Interviewer: What is the target?

Designer: A bacterial pyrimidine/purine nucleoside phosphorylase. The site is mostly beta strands and adjoining loops, with several phenylalanines among polar and charged residues.

Interviewer: The binder is a nanobody, and both chains are numbered sequentially.

Target: MSDKFDNVSVGKKANVFFDGKCVSHSVFFPDGSRKTVGVILPGSQLTFNVGAPELMEITSGTCDVKIAGEAAFKTYTAGTSFKVAENGSFDIHAKDEVNYVCSFG

Starting nanobody: QVQLQESGGGLVQAGGSLRLSCAASGRDSSLYITGWFRKAPGKEREFVAAINWNYGDTYYADSVKGRFAFSRDNAKNTVYLQMNSLKPEDTAVYYCVAVKYFIHAVDYEEDYDYWGQGTQVTVSS

Modelled complex:
Amino acid sequence: MSDKFDNVSVGKKANVFFDGKCVSHSVFFPDGSRKTVGVILPGSQLTFNVGAPELMEITSGTCDVKIAGEAAFKTYTAGTSFKVAENGSFDIHAKDEVNYVCSFG
Amino acid sequence: QVQLQESGGGLVQAGGSLRLSCAASGRDSSLYITGWFRKAPGKEREFVAAINWNYGDTYYADSVKGRFAFSRDNAKNTVYLQMNSLKPEDTAVYYCVAVKYFIHAVDYEEDYDYWGQGTQVTVSS
């Protein structure tokens, strides 16, 4: 529930995707793991096709997410999360400014 | 599996140009991102450029912006990296890289599943 990561390195150059609708920074931890911390702009409707499994934690805002293989969109808000299986995909519809943390593996 | 074949490397004088090619082949060779990393003597491997096939977005390391440009030939499943205004510091082995899915950082080499064997670019002063 911390709103900050301690003792990390941050990639200074942003990752910018989907014509600027998704922006993140890579965050590197002492154990060698990596996360990304980012924002999806309001009104964005994006599709992510992933390789390794991912955990998407919503830290701010409201979005509707449909994970491939599930029947319907579900609403996610701050403090909620969803998992995406290896080689999976999800659609995300940001209702407002959505902040997230993505973890891998 | 996807196989990547680079070509177009060589020796060029500073200020000159080269065009690198990366052709993808093999079963199920649809790609999401194709890009280039380079390894210079005494330096760590570094990101050079990438293109997203779905959106057509291009990404460049700051050191090459304005000098390098992507183009592609969808019929040949090939990308080209036009390298202009070459400098001695561009001397490196250039590796074509690719992945079939979204990656959260185009400059994070561990996210790329497919790697070519590399092509040498040497820029003399």

What does our evidence rest on?

Designer: Every structure and binding outcome here is computed, not measured.

Interviewer: With N to D at position 54, Y to N at 55 and F to H at 102, would the nanobody hold on more firmly?

Designer: No, far less firmly, the prediction says, and no reliable pose emerges. Binder Y55 originally lies against target F18, and binder F102 against target F17, F18 and F48. Polar replacements may weaken that aromatic cluster, though the edits' effects cannot be separated.

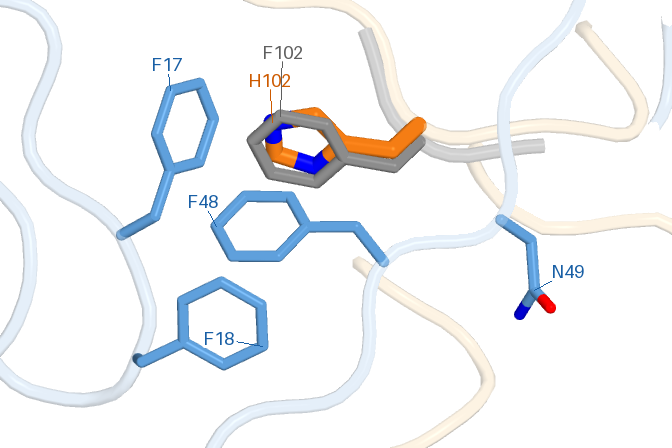
F to H at 102 beside target F17, F18, F48 and N49, with the old side chain gray, the new orange and target residues blue. The close-ups each come from a single predicted structure, whose polar contacts are dashed; the description keeps to bonds found in a majority of the models.

Interviewer: Take Y to R at 32, Y to H at 59 and Y to H at 108. Stronger or weaker?

Designer: Much weaker in the model, with no dependable placement. Originally, binder Y32 grazes target F18, Y59 hydrogen-bonds to target V16's backbone, and Y108 rests against target F28 and R34. Any of these losses could matter.

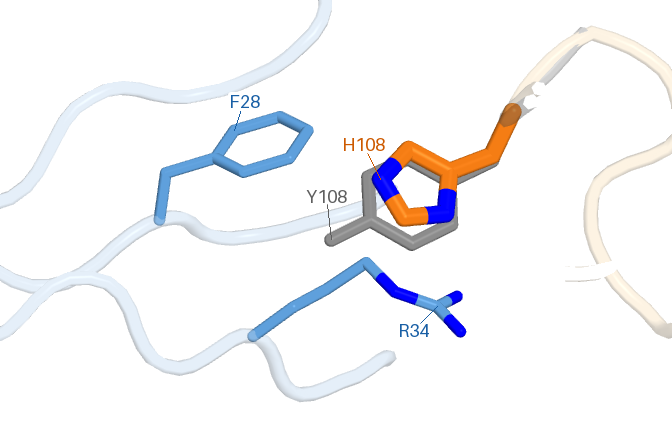
Y to H at 108, laid onto the earlier pose, with target F28 and R34.

Interviewer: Is affinity likely to rise or fall with Y to V at 101, A to N at 105 and D to W at 111?

Designer: It is predicted to fall sharply, leaving the pose uncertain. Valine offers less surface than binder Y101 does to target V50 and G51, and tryptophan cannot replace binder D111's salt bridge to target R34. Binder A105 has only glancing contacts to lose.

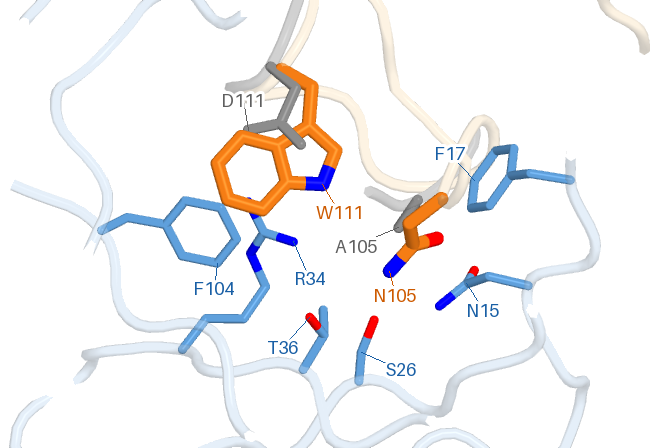
D to W at 111 and A to N at 105, laid onto the earlier pose, near target N15, S26 and R34.

Interviewer: Would you keep or drop N to D at 54 alone?

Designer: Either way; predicted binding hardly shifts. Neither side chain makes lasting contact with the target, so the start remains the running best.

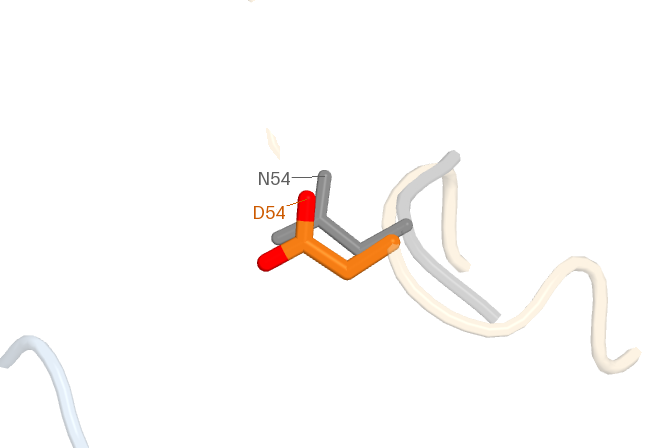
N to D at 54, with no target residue near enough to draw.

Interviewer: Would Y to D at 55, I to V at 103 and A to Y at 105 give a firmer hold?

Designer: No, a far looser one is expected, without a trustworthy pose. Binder position 55 loses the ring that meets target F18, while tyrosine at 105 may crowd target N15, F17, S26 and R34. Binder I103 only brushes target F17 to begin with.

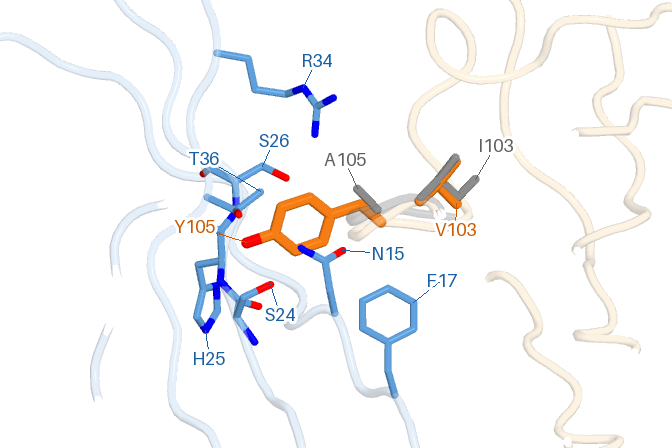
A to Y at 105 and I to V at 103, laid onto the earlier pose, near target N15, F17, S26 and R34.

Interviewer: Which describes N to D at 54, Y to F at 59 and D to N at 107: stronger or weaker?

Designer: Stronger, as modelled, and this becomes the running best. Without the hydroxyl, binder position 59 trades its hydrogen bond to target V16 for contact with target F17. Binder D57 gains hydrogen bonds to the backbone of target F18 and D19. Binder position 54 stays clear, and 107 still just grazes target N15. CDR2 may sit better, but no edit earns sole credit.

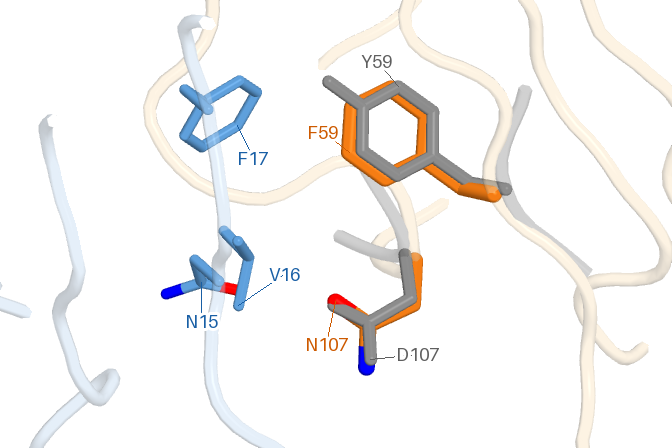
Y to F at 59 and D to N at 107, with target N15, V16 and F17.

Interviewer: Do I to Y at 103 and Y to I at 108 gain or lose affinity?

Designer: A large loss is predicted, with no clear pose. In the running best, binder Y108 lies against target S26 and F28, and isoleucine lacks its flat face. Tyrosine may also be too bulky at 103.

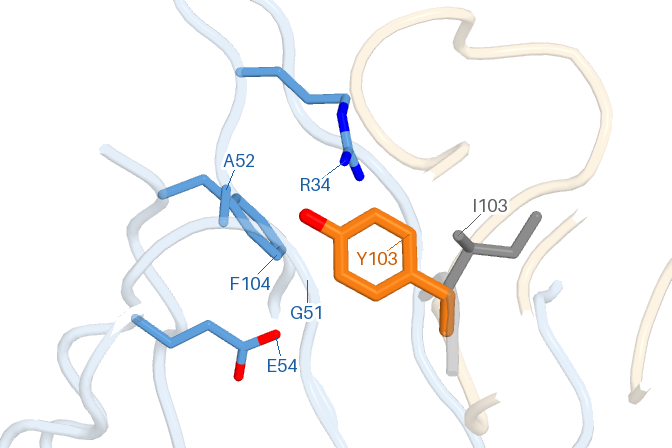
I to Y at 103, with target R34, G51, A52, E54 and F104.

Interviewer: Keep or drop N to T at 52?

Designer: Keep it; predicted binding improves, making this the running best. Binder N52 has no stable contact, whereas threonine meets target F17, plausibly helped by its methyl group. Binder E110 also gains a salt bridge with target R34, and binder K65 is no longer close to the similarly charged target K13.

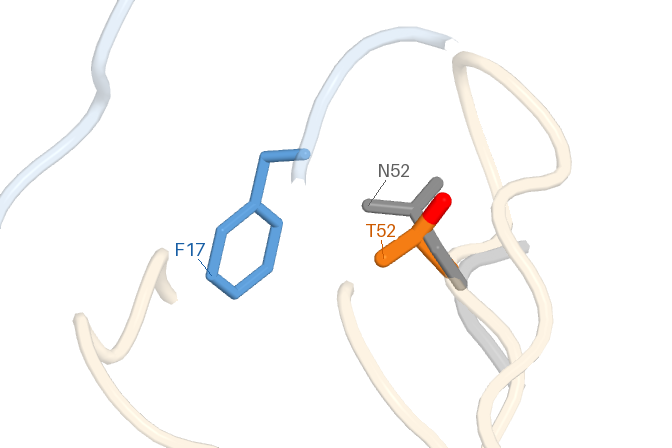
N to T at 52, with target F17.

Interviewer: Would it grip more firmly with Y to W at 55, F to L at 59 and Y to R at 101?

Designer: No, the computed grip is far weaker and the pose unresolved. Three fitted rings change together: binder Y55 against target F18 and D19, F59 against target V16 and F17, and Y101 against target V50 and G51. Shape may matter as much as hydrophobicity.

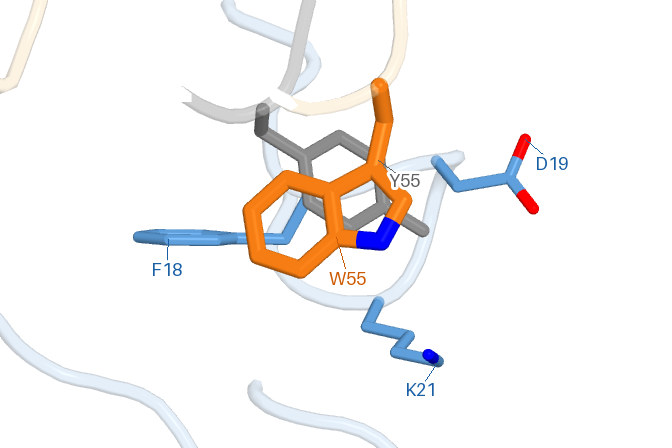
Y to W at 55, with target F18, D19 and K21.

Interviewer: Stronger or weaker with H to R at 104 and V to I at 106?

Designer: Much weaker by prediction, with no credible pose. Binder H104 nestles among target T36, E54, C102 and F104, hydrogen-bonding to E54 and, through its backbone, to target N15. Arginine suits a glutamate in charge but may be too long here. Isoleucine could also crowd target F17, which binder V106 already touches.

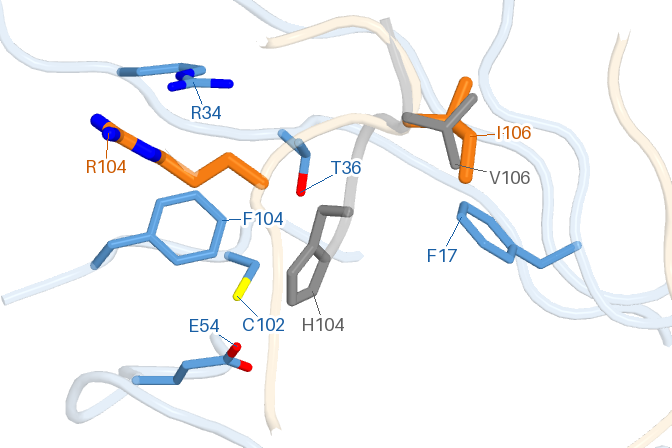
H to R at 104 and V to I at 106, laid onto the earlier pose, near target F17, T36, E54, C102 and F104.

Interviewer: How do you assess affinity with F to L at 102 and I to R at 103?

Designer: It is expected to drop steeply, and the placement is uncertain. Leucine may fill the space among target F17, F18 and F48 less well than binder F102, while arginine brings a charge beside that nonpolar patch.

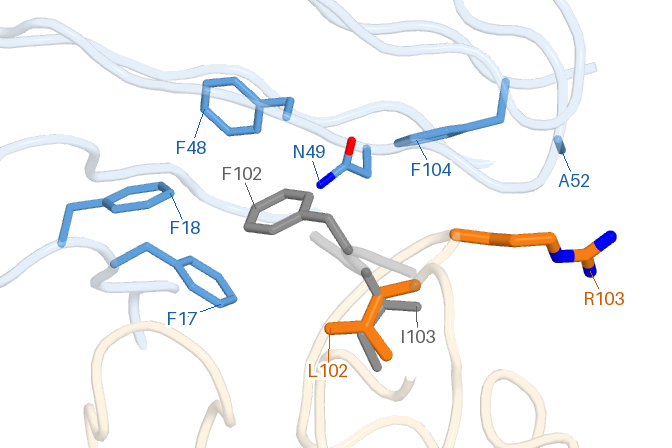
F to L at 102 and I to R at 103, laid onto the earlier pose, near target F17, F18, F48 and N49.

Interviewer: Would you keep T to S at 52, Y to R at 55 and E to L at 110?

Designer: Drop them; modelled binding suffers badly, and no pose is convincing. The binder gives up a methyl group near target F17, a ring against target F18 and an acid paired with target R34.

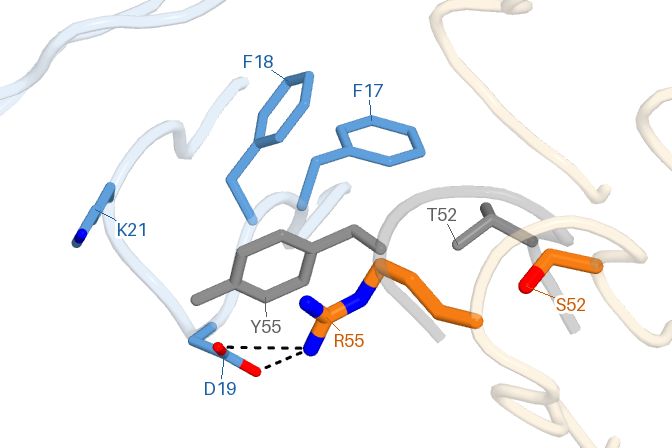
Y to R at 55 and T to S at 52, with target F17, F18, D19 and K21.

Interviewer: Would Y to K at 108 tighten the hold?

Designer: No, it is predicted to loosen greatly, with no reliable pose. This edit stands alone, so binder Y108 matters. Its ring against target F28 probably supplies a fit that lysine lacks, and nearby target R34 may repel the new charge.

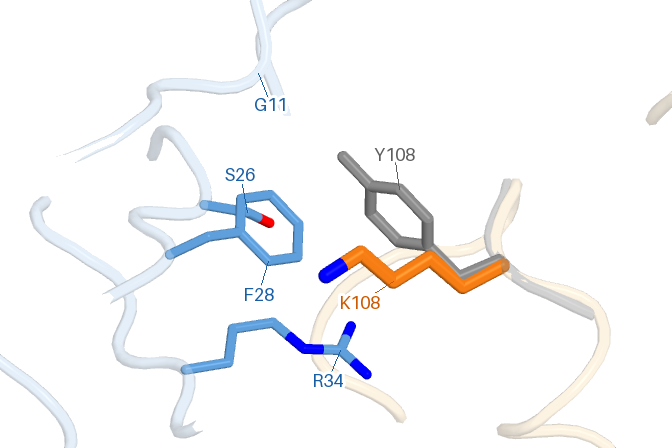
Y to K at 108, laid onto the earlier pose, with target G11, S26, F28 and R34.

Interviewer: Is the variant with only Y to R at 55 stronger or weaker?

Designer: Far weaker, as computed. Arginine still touches target F18 but loses target D19, despite their opposite charges. Binder D57 also loses its contact with target F17 and its hydrogen bonds to the F18 and D19 backbone. The tyrosine may help position its neighbour.

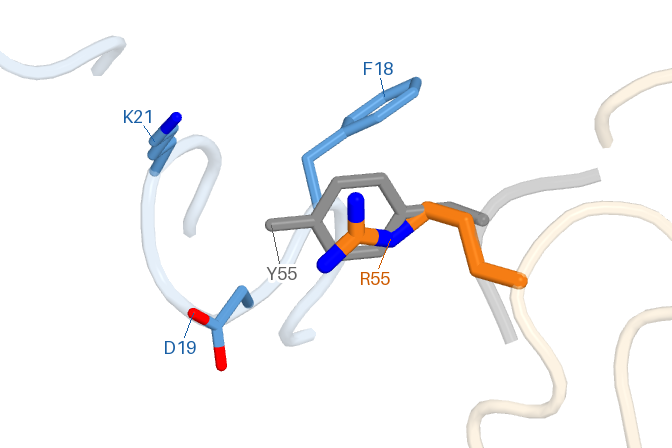
Y to R at 55, with target F18, D19 and K21.

Interviewer: Gain or loss with S to K at 30 and I to T at 33?

Designer: A predicted gain, giving a new running best. Neither CDR1 position holds a contact with the target before or after. Binder F102 loses touch with target F18, and binder K65 again approaches target K13, so the contacts don't explain the improvement.

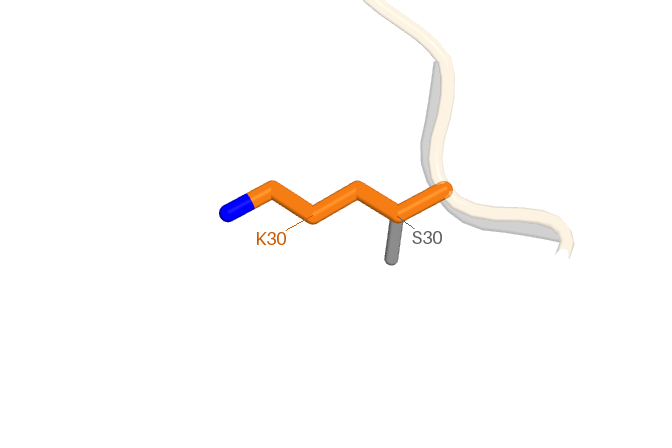
S to K at 30, with no target residue near enough to draw.

Interviewer: Keep or drop F to Y at 59, A to T at 105 and N to D at 107?

Designer: Drop them; predicted binding is much worse. Binder Y59 adds a hydrogen bond to target V16's backbone while still touching V16 and F17, and binder T105 hydrogen-bonds to target S26 and R34. However, binder H104 loses target T36, and position 107 its faint touch on target N15. The new bonds may not repay a disturbed CDR3 fit.

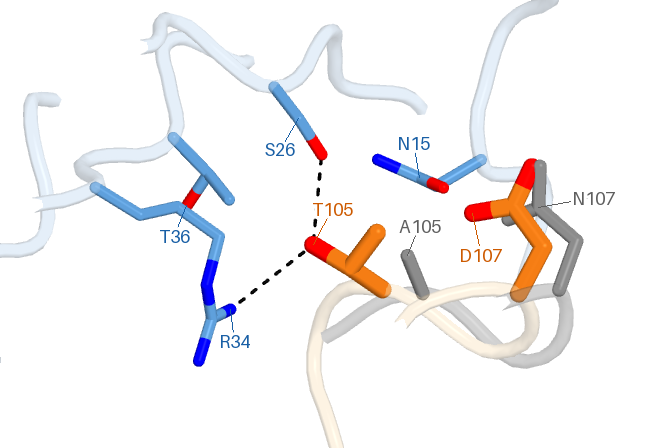
A to T at 105 and N to D at 107, with target N15, S26, R34 and T36.

Interviewer: Would Y to K at 55, D to W at 57 and F to M at 59 hold more firmly?

Designer: No, far less firmly in the model. Binder K55 loses target F18 and D19. Binder W57 lies against target V16, F17 and D19 but lacks aspartate's hydrogen bonds to the backbone. Binder M59 meets target K13 instead of V16 and F17, and binder Y60's backbone bond to K13 disappears. Bulk seems a poor substitute for that network.

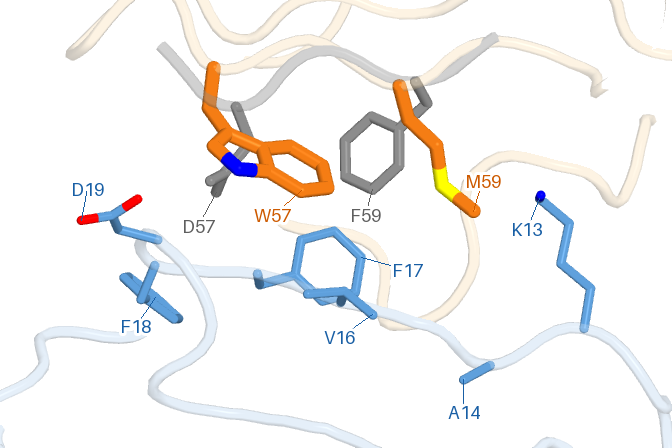
D to W at 57 and F to M at 59, near target K13, V16, F17, F18 and D19.

Interviewer: Stronger or weaker with F to K at 102?

Designer: Much weaker, the prediction says, with no dependable pose. In the running best, binder F102 contacts target F17 and F48 and makes a backbone hydrogen bond with target N49. A flexible, charged side chain probably suits that aromatic patch poorly.

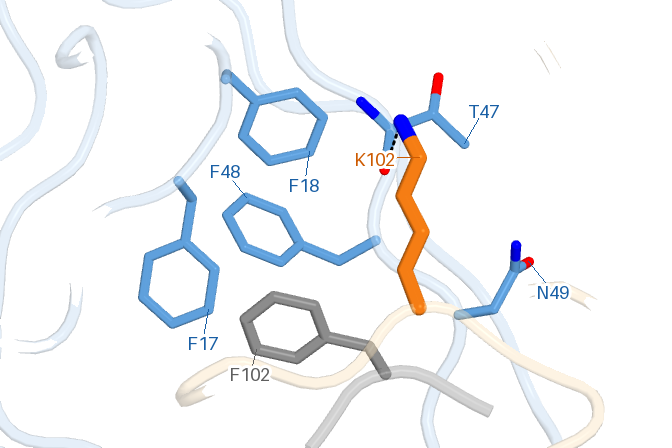
F to K at 102, with target F17, F18, T47, F48 and N49.

Interviewer: Which design is best overall?

Designer: The one carrying S to K at 30, I to T at 33, N to T at 52, N to D at 54, Y to F at 59 and D to N at 107. It is predicted to bind far better than the start, with a confidently modelled interface.

Its sequence: QVQLQESGGGLVQAGGSLRLSCAASGRDSKLYTTGWFRKAPGKEREFVAAITWDYGDTFYADSVKGRFAFSRDNAKNTVYLQMNSLKPEDTAVYYCVAVKYFIHAVNYEEDYDYWGQGTQVTVSS

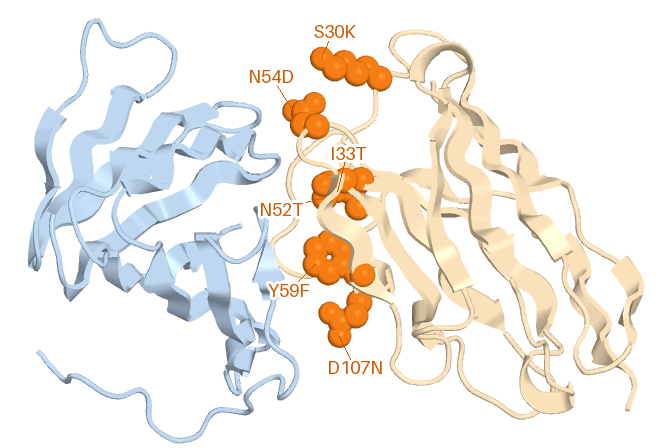
The whole final complex, with the target pale blue, the binder pale orange and side chains differing from the start as orange spheres.

Interviewer: What does this target want from a binder?

Designer: The predictions favor aromatic rings against its phenylalanines: binder Y55 at target F18, F102 at target F17 and F48, and Y108 at target F28. Each has a single edit behind it, as does threonine over asparagine at 52, although T52's contact with target F17 does not persist in the final model.

With less direct evidence, they favor binder F59 and V106 against target F17, Y101 over target V50 and G51, and a compact, hydrogen-bonding H104 beside target E54. Acids suit binder position 57, bonding to the target backbone, and positions 62 and 111, pairing with target K13 and R34.

They disfavor replacing the rings at 55, 102 and 108 with positive charges. Every variant enlarging binder A105 also fares poorly, though always alongside other edits, and extra hydrogen bonds alone do not guarantee better predicted binding.